Biochemist: The target is segregation and condensation protein B from Oceanobacillus iheyensis: MNMNEFKGVIEGLLFASGDEGVTAKQLSKILDIGLDTVEHILEELRFEYEREDRGLMIIQSNNIFHLATKPEHSSYFKRLIDSPRTSKMSQAALETLAIIAYRQPITRAEIDEIRGVRSERPVQTLITRNLIEETGRKDTVGRPVLFQTSKEFLTFFGLATLDDLPPLPENIDPDKEEREADLFFERFQDEV

The starting minibinder is: SVAAMLRYLANRYAETGDPEARKRMLQLLEALFRRLERRYLGGDSAADLDESDLEERRARRRR

Predicted structure:
């Protein structure tokens, strides 16, 4: 098999792998060729996709490569796909999502405790939008349902894994952090 | 509002793939959680509390 044939097979494997993508190591094993050769072919494909007459691009996140559409074309794909993820999201739903993202797996009662109000409706909204899902039951009295973020959550925020979420620093001055958060929301609101 | 900011950033990211929009979405999510954590825990670091302290705070907030 020549280099052009390997390139064609790699492009096909990237397409077939979908949003989950493949690693260079997986491609090396599948094609039985050196890792350096796979990486060279991936760079050639990436460069070729930069052409204006190509609609795809290669994204690398961690060690995973996958195909995506070009950002400059996203308005056309938005017309094709009316996604609920671009629908209006309430403040309550967003608060609930943040709690689940950082404290999953978590029950609705625990979410209510952090928010100080009932969160049944925000939880249902997030389920309907496929941003969270049920992931089992807590081993306590009543066996309450546990929630976690979905695979669609990762796509919504452009994350490869949950490990890509910004970490929570351990040594934070709470007053300083609150002030910085307030300035962030105020500054961003003025920019919009 | 924070919801309006998310809609703006999500649309910009969906339309352009702008890595700055992605970064700001993640910063928004982090900032929102920190604000909620501080409100819930009364300013104490979550790392400084044990399970019994958290259970007491939960009981006081259930009103």
């Amino acid at each position: 098999m020549n280099m052009n044939e390997f390139k064609g097979v790699i492009e096909g494997l990237l397409f077939a792998s979908g949003d989950e993508g493949v690693t260079a190591k997986q491609l090396s094993k599948i094609l039985d060729i050196g890792l350096d050769t796979v990486e060279h072919i991936l760079e050639e494909l990436r460069f070729e996709y930069e052409r204006e007459d190509r609609g795809l691009m290669i994204i690398q996140s961690n060690n995973i490569f996958h195909l995506a559409t070009k950002p400059e074309h996203s308005s056309y794909f938005k017309r094709l796909i009316d996604s609920p993820r671009t629908s209006k999201m309430s403040q309550a739903a967003l608060e609930t999502l943040a709690i689940i993202a950082y404290r999953q797996p978590i029950t609705r009662a625990e979410i209510d405790e952090i928010r100080g109000v009932r969160s049944e409706r925000p939880v249902q909204t997030l389920i309907t939008r496929n941003l969270i899902e049920e992931t089992g039951r807590k081993d306590t009295v009543g066996r309450p349902v546990l929630f976690q973020t979905s695979k669609e959550f990762l796509t919504f925020f452009g994350l490869a894994t949950l490990d890509d979420l910004p970490p929570l620093p351990e040594n934070i001055d709470p007053d300083k952090e609150e002030r910085e958060a307030d300035l962030f929301f105020e500054r961003f609101q003025d920019e919009v | 509002s924070v919801a309006a900011m998310l809609r703006y950033l999500a649309n910009r990211y969906a339309e352009t793939g702008d890595p700055e929009a992605r970064k700001r979405m993640l910063q928004l999510l982090e900032a929102l959680f920190r604000r909620l954590e501080r409100r819930y825990l009364g300013g104490d670091s979550a790392a400084d509390l044990d399970e019994s302290d958290l259970e007491e705070r939960r009981a006081r907030r259930r009103r």

Structural biologist: Every structure and change in binding described here is computed, not measured.

Biochemist: Does the binder variant L9->N/G43->Y weaken or strengthen association with the target?

Structural biologist: It probably weakens it, by prediction. The binder trades a hydrophobic side chain in helix 1 for a polar amide, and a flexible loop glycine for a bulky ring. Neither design can be placed reliably on the target, so contacts offer no explanation. The start remains the current lead.

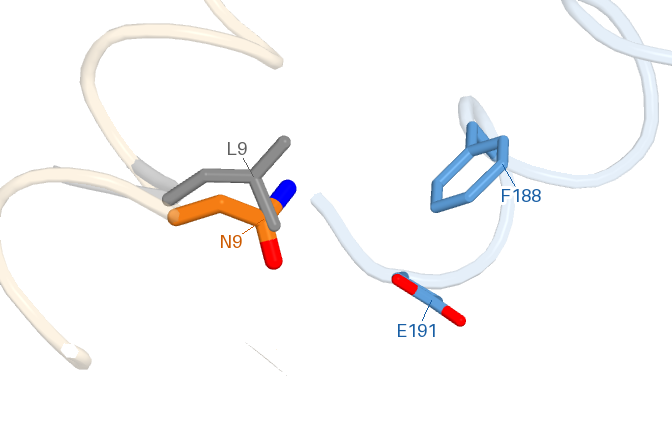
Binder replacement L9->N, with the old side chain gray, the new one orange, and target residues F188 and E191 blue. In every panel, a dashed line is a polar contact in that particular model; the text follows the consensus of the predictions, so the two can differ.

Biochemist: Would T16->Y/E30->I hurt how this binder sticks?

Structural biologist: Yes, the prediction is that it probably would. Helix 1 gains an aromatic ring and helix 2 loses a negative charge, but the binding arrangement is still too uncertain to blame either.

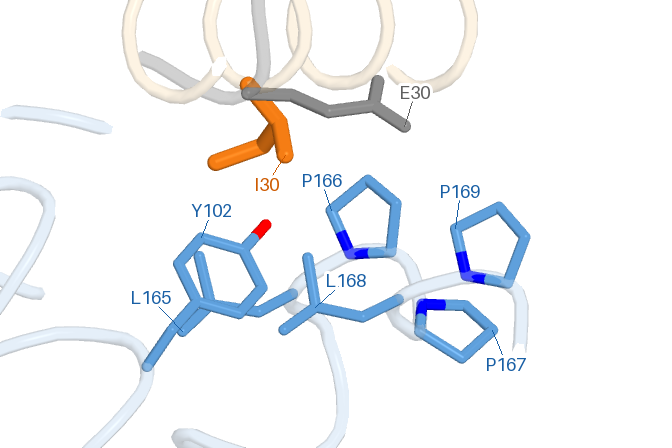
Binder replacement E30->I, with target Y102, P166 and L168.

Biochemist: Is binding gained or reduced with S1->H/R24->N/L29->I/Y40->V?

Structural biologist: Predicted binding is probably reduced. Asparagine, isoleucine and valine generally suit a helix less well than the residues they replace, which might unsettle binder helix 2, though there is no dependable complex to support that.

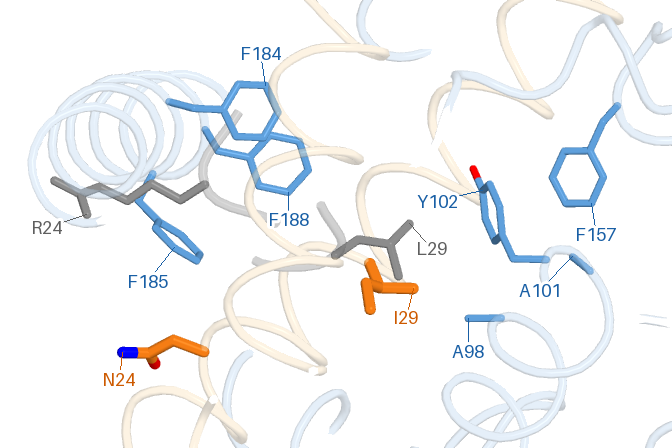
Binder replacements L29->I and R24->N, with target A98, F157, F184 and F188.

Biochemist: Would E15->V/Y40->I/R62->H hurt the binder's grip?

Structural biologist: Yes, it probably weakens the modelled binding. Each binder helix changes, losing a charge or an aromatic ring, but how these residues meet the target is unresolved.

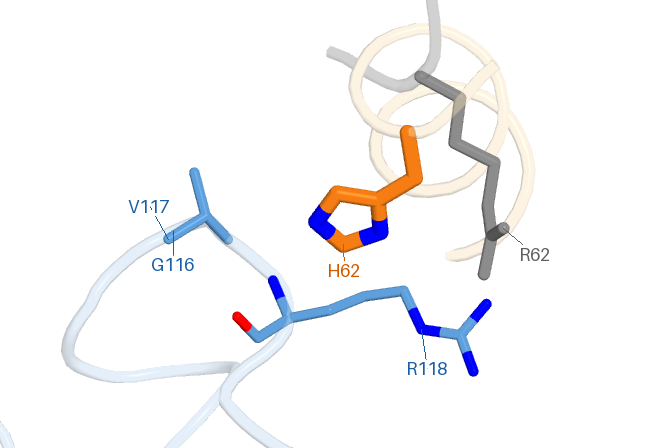
Binder replacement R62->H, with the old binder overlaid on the new pose, and target G116, V117 and R118.

Biochemist: Does M25->K/R57->S weaken or strengthen the association?

Structural biologist: It probably weakens the computed association. Lysine puts a charge at a hydrophobic position in binder helix 2, which could be costly if buried, while serine removes one from helix 3. No trustworthy placement emerges, and the start is still the current lead.

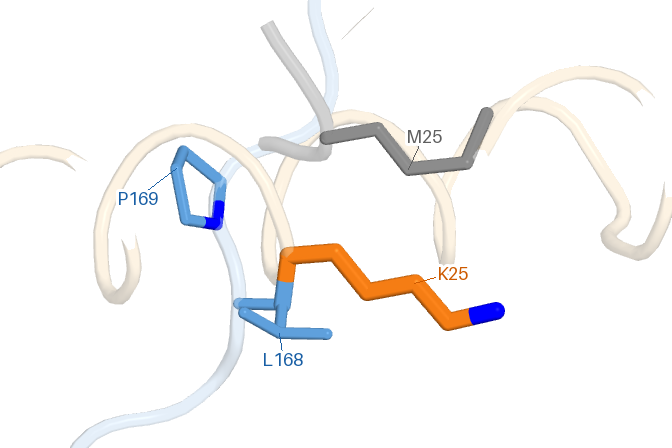
Binder replacement M25->K, with the old binder overlaid on the new pose, and target L168 and P169.

Biochemist: Would R7->N/G42->R/E56->F hurt how it sticks?

Structural biologist: No, it is predicted to help greatly, and this becomes the current lead. The binder now has a well-defined position. Its N7, in helix 1, rests against target K88 and hydrogen-bonds to the backbone of target M89. Its R42, in helix 2, forms a salt bridge with target E178, while its F56, in helix 3, makes no lasting contact. Removing an arginine beside a target lysine may relieve repulsion, but no replacement can be credited alone.

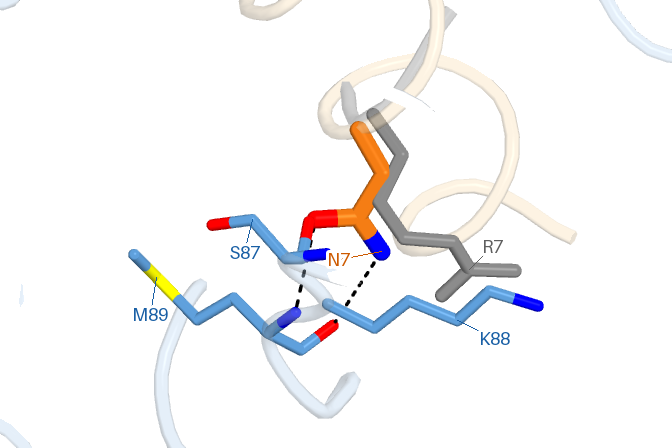
Binder replacement R7->N, with target S87, K88 and M89.

Biochemist: Is binding gained or reduced when that lead takes M5->A/R57->E?

Structural biologist: Neither; predicted binding is about the same, so the lead stays. Binder M5 reaches target F188, Q189 and V192, whereas the shorter alanine keeps only F188. Binder position 57 goes from no steady contact to grazing target E113. A new salt bridge from binder R38 to target E177 may offset the lost packing.

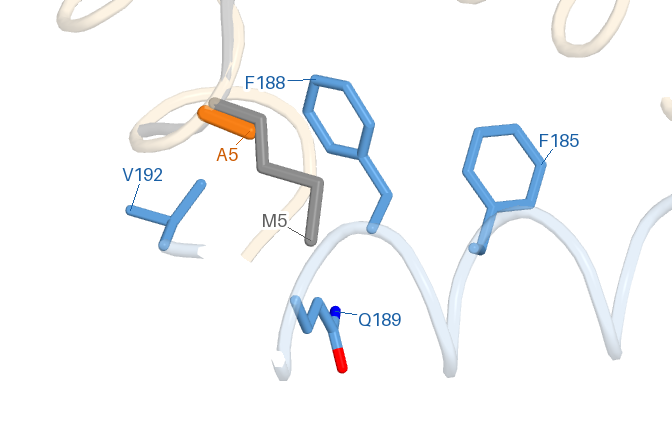
Binder replacement M5->A, with target F188, Q189 and V192.

Biochemist: Would M5->L/N7->S/Q27->I hurt its grip?

Structural biologist: Yes, it is expected to weaken binding, and is set aside. Binder S7 keeps the asparagine's contacts, I27 still meets target F184, and binder L5 lies against target F185 and F188. However, binder R24, A31 and R35 lose their packing on those phenylalanines. That loosening of helix 2 may outweigh new contacts along helix 1.

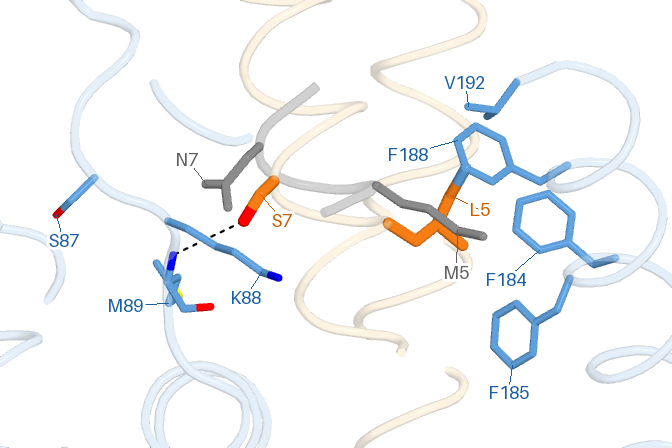
Binder replacements M5->L and N7->S, with target K88, M89, F185 and F188.

Biochemist: Does E15->R/R24->K weaken or strengthen the association?

Structural biologist: It does neither in the prediction, and the lead stands. Binder K24 preserves the arginine's packing on target F188 and salt bridge with target E191, suggesting either positive side chain serves. Binder R15 picks up target D19, while binder M5 loses target Q189 and V192.

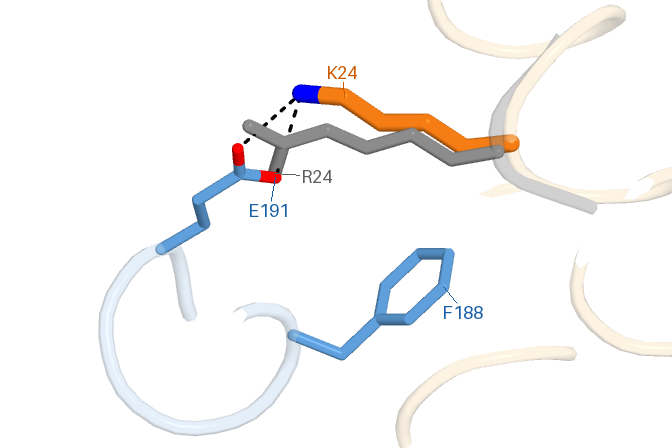
Binder replacement R24->K, with target F188 and E191.

Biochemist: Would A3->V/L26->I/R38->H/R60->W hurt how it sticks?

Structural biologist: Yes, it is predicted to hurt badly, and the binder no longer has a reliable placement. In the current lead, binder L26 nestles against target F157, L159 and P166, and binder R38 lies along target P174, E177 and E178, hydrogen-bonding to the E177 backbone. Binder A3 and R60 make little or no contact. Altered branching at 26 or shorter reach at 38 is therefore a plausible cause, though neither is isolated.

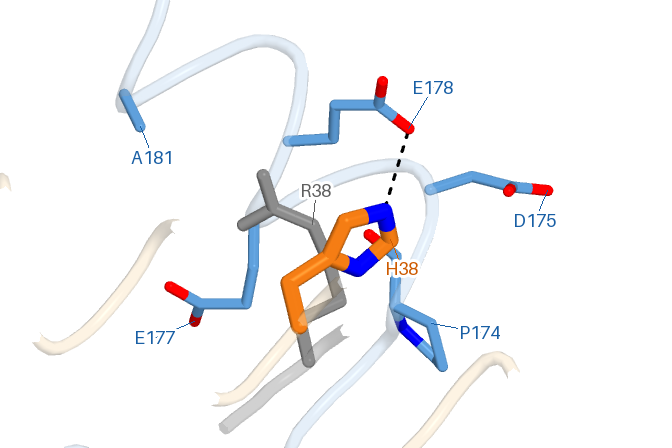
Binder replacement R38->H, with target P174, E177 and E178.

Biochemist: Is binding gained or reduced with V2->I/L9->Y?

Structural biologist: Gained, by prediction, making this the current lead. Both helix 1 positions keep their partners, binder I2 against target F185 and binder Y9 against target F188. The binder shifts, and its M5 exchanges target V192 for F185. Larger side chains may fit this aromatic surface better, though their separate contributions are unknown.

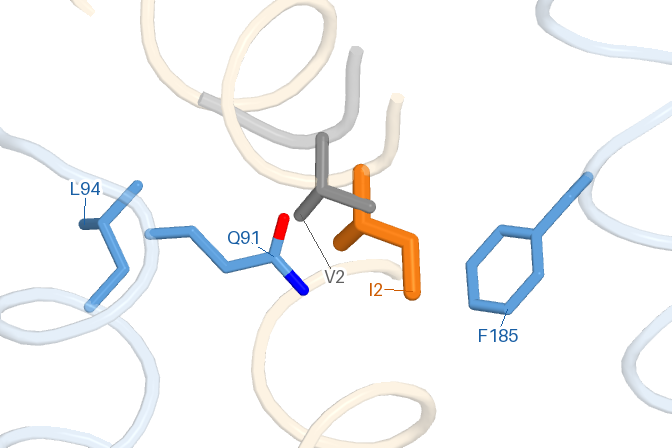
Binder replacement V2->I, with target Q91, L94 and F185.

Biochemist: Would E15->R/R22->Q/E30->A hurt this lead's grip?

Structural biologist: No, modelled binding holds about steady, and the lead is unchanged. Binder position 15 switches its hydrogen bonding from target R79 to T69. Binder Q22 keeps the arginine's bond to the target backbone at G158 and adds F157, while binder A30 gives up the glutamate's packing on target Y102 and P166. The binder also shifts, so gains and losses may cancel.

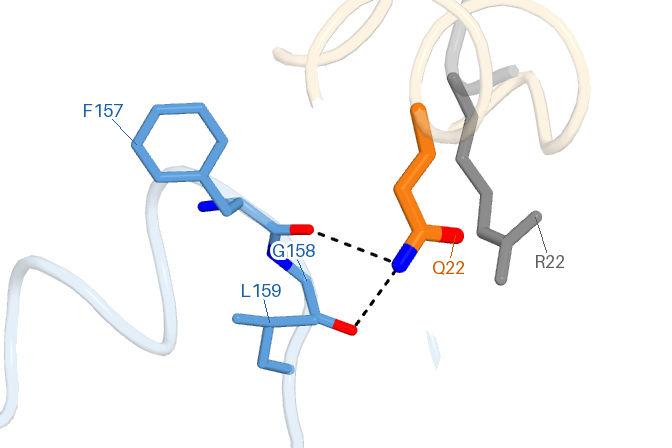
Binder replacement R22->Q, with the old binder overlaid on the new pose, and target F157, G158 and L159.

Biochemist: Does E15->R/E30->A alone weaken or strengthen the association?

Structural biologist: Neither, as computed, so it is not kept. Binder R15 has no stable partner, and A30 only brushes target Y102, L168 and I172. The binder moves, its I2 leaving target F185 for P174 and E177. The similar result with or without R22->Q suggests that replacement matters little.

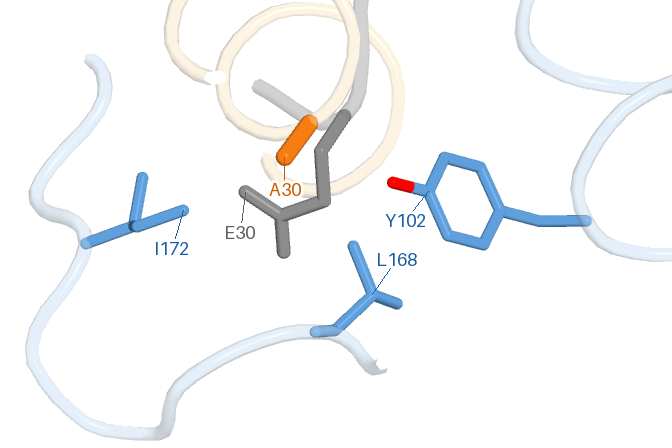
Binder replacement E30->A, with the old binder overlaid on the new pose, and target Y102, L168 and I172.

Biochemist: Would L29->F/E30->A hurt how it sticks?

Structural biologist: Yes, it is predicted to hurt slightly. Binder L29 fits against target A98, F153 and F157, and phenylalanine also reaches target L97, A101, Y102 and L165. Binder A30 again makes only glancing contact, and M5 and Y9 slip off target F188, as they do in the previous variant. That comparison hints that the bulkier ring is the small liability, despite touching more of the target.

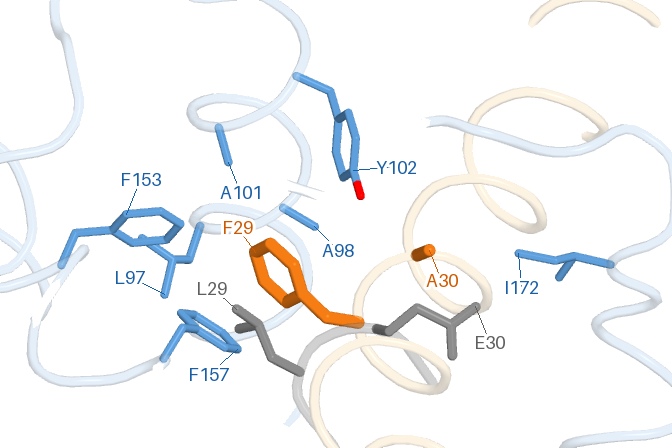
Binder replacements L29->F and E30->A, with target A98, Y102, F153 and F157.

Biochemist: Is binding gained or reduced with A3->V/N11->D/E15->R/L28->A?

Structural biologist: A slight gain is predicted, and this becomes the current lead. Binder position 3 still rests on target Q91, and position 11 still skims target P84. Binder position 15 loses its backbone hydrogen bond to target R79, and position 28 gives up packing on target F188, only grazing F184. These contacts do not explain the gain.

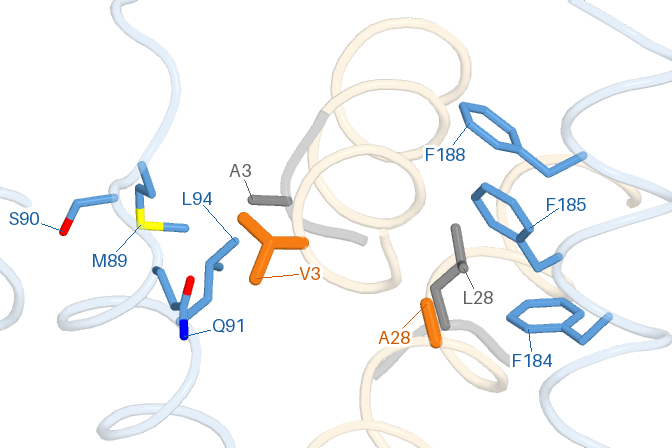
Binder replacements A3->V and L28->A, with target Q91, F184 and F188.

Biochemist: Which design ranks best overall?

Structural biologist: That one, with far better predicted binding than the start. It carries V2->I/A3->V/R7->N/L9->Y/N11->D/E15->R/L28->A/G42->R/E56->F, and its sequence is: SIVAMLNYYADRYARTGDPEARKRMLQALEALFRRLERRYLRGDSAADLDESDLEFRRARRRR

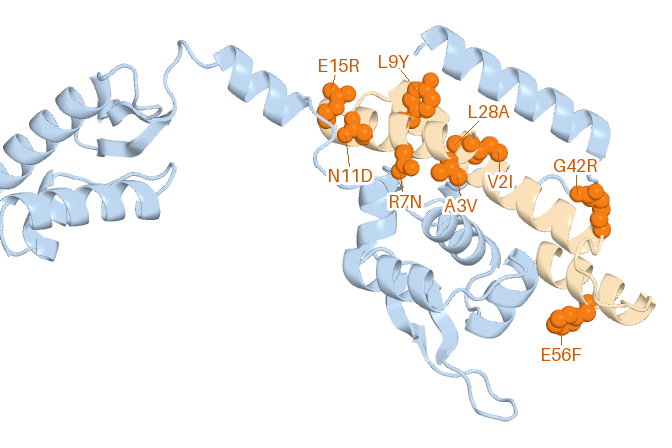
The final complex, with the target pale blue, the binder pale orange, and side chains that differ from the start as orange spheres.

Biochemist: So what does this target want from a binder?

Structural biologist: The predictions favor a broad hydrophobic face. On binder helix 1, M5, Y8 and Y9 cover the target's aromatic patch around F188. On helix 2, binder M25, L26 and L29 gather around target F157, while binder L32, F33 and L36 cover the target helix bearing L94, A98 and I99.

Around that face, they favor matched polar groups: a small neutral hydrogen-bonding residue at binder position 7 for the backbone of target M89, and a donor at binder position 22 for that of target G158. Positive side chains at binder positions 24, 34 and 38 pair with target E191, E177 and E178, and binder E37 pairs with target R103. Binder positions 15 and 30 appear tolerant.

The cautions are inferences from combined replacements. In the binder, the predictions lean against arginine at 7, a small polar residue at 9, a charge at 25, extra bulk at 29, and disturbing L26 and R38 together.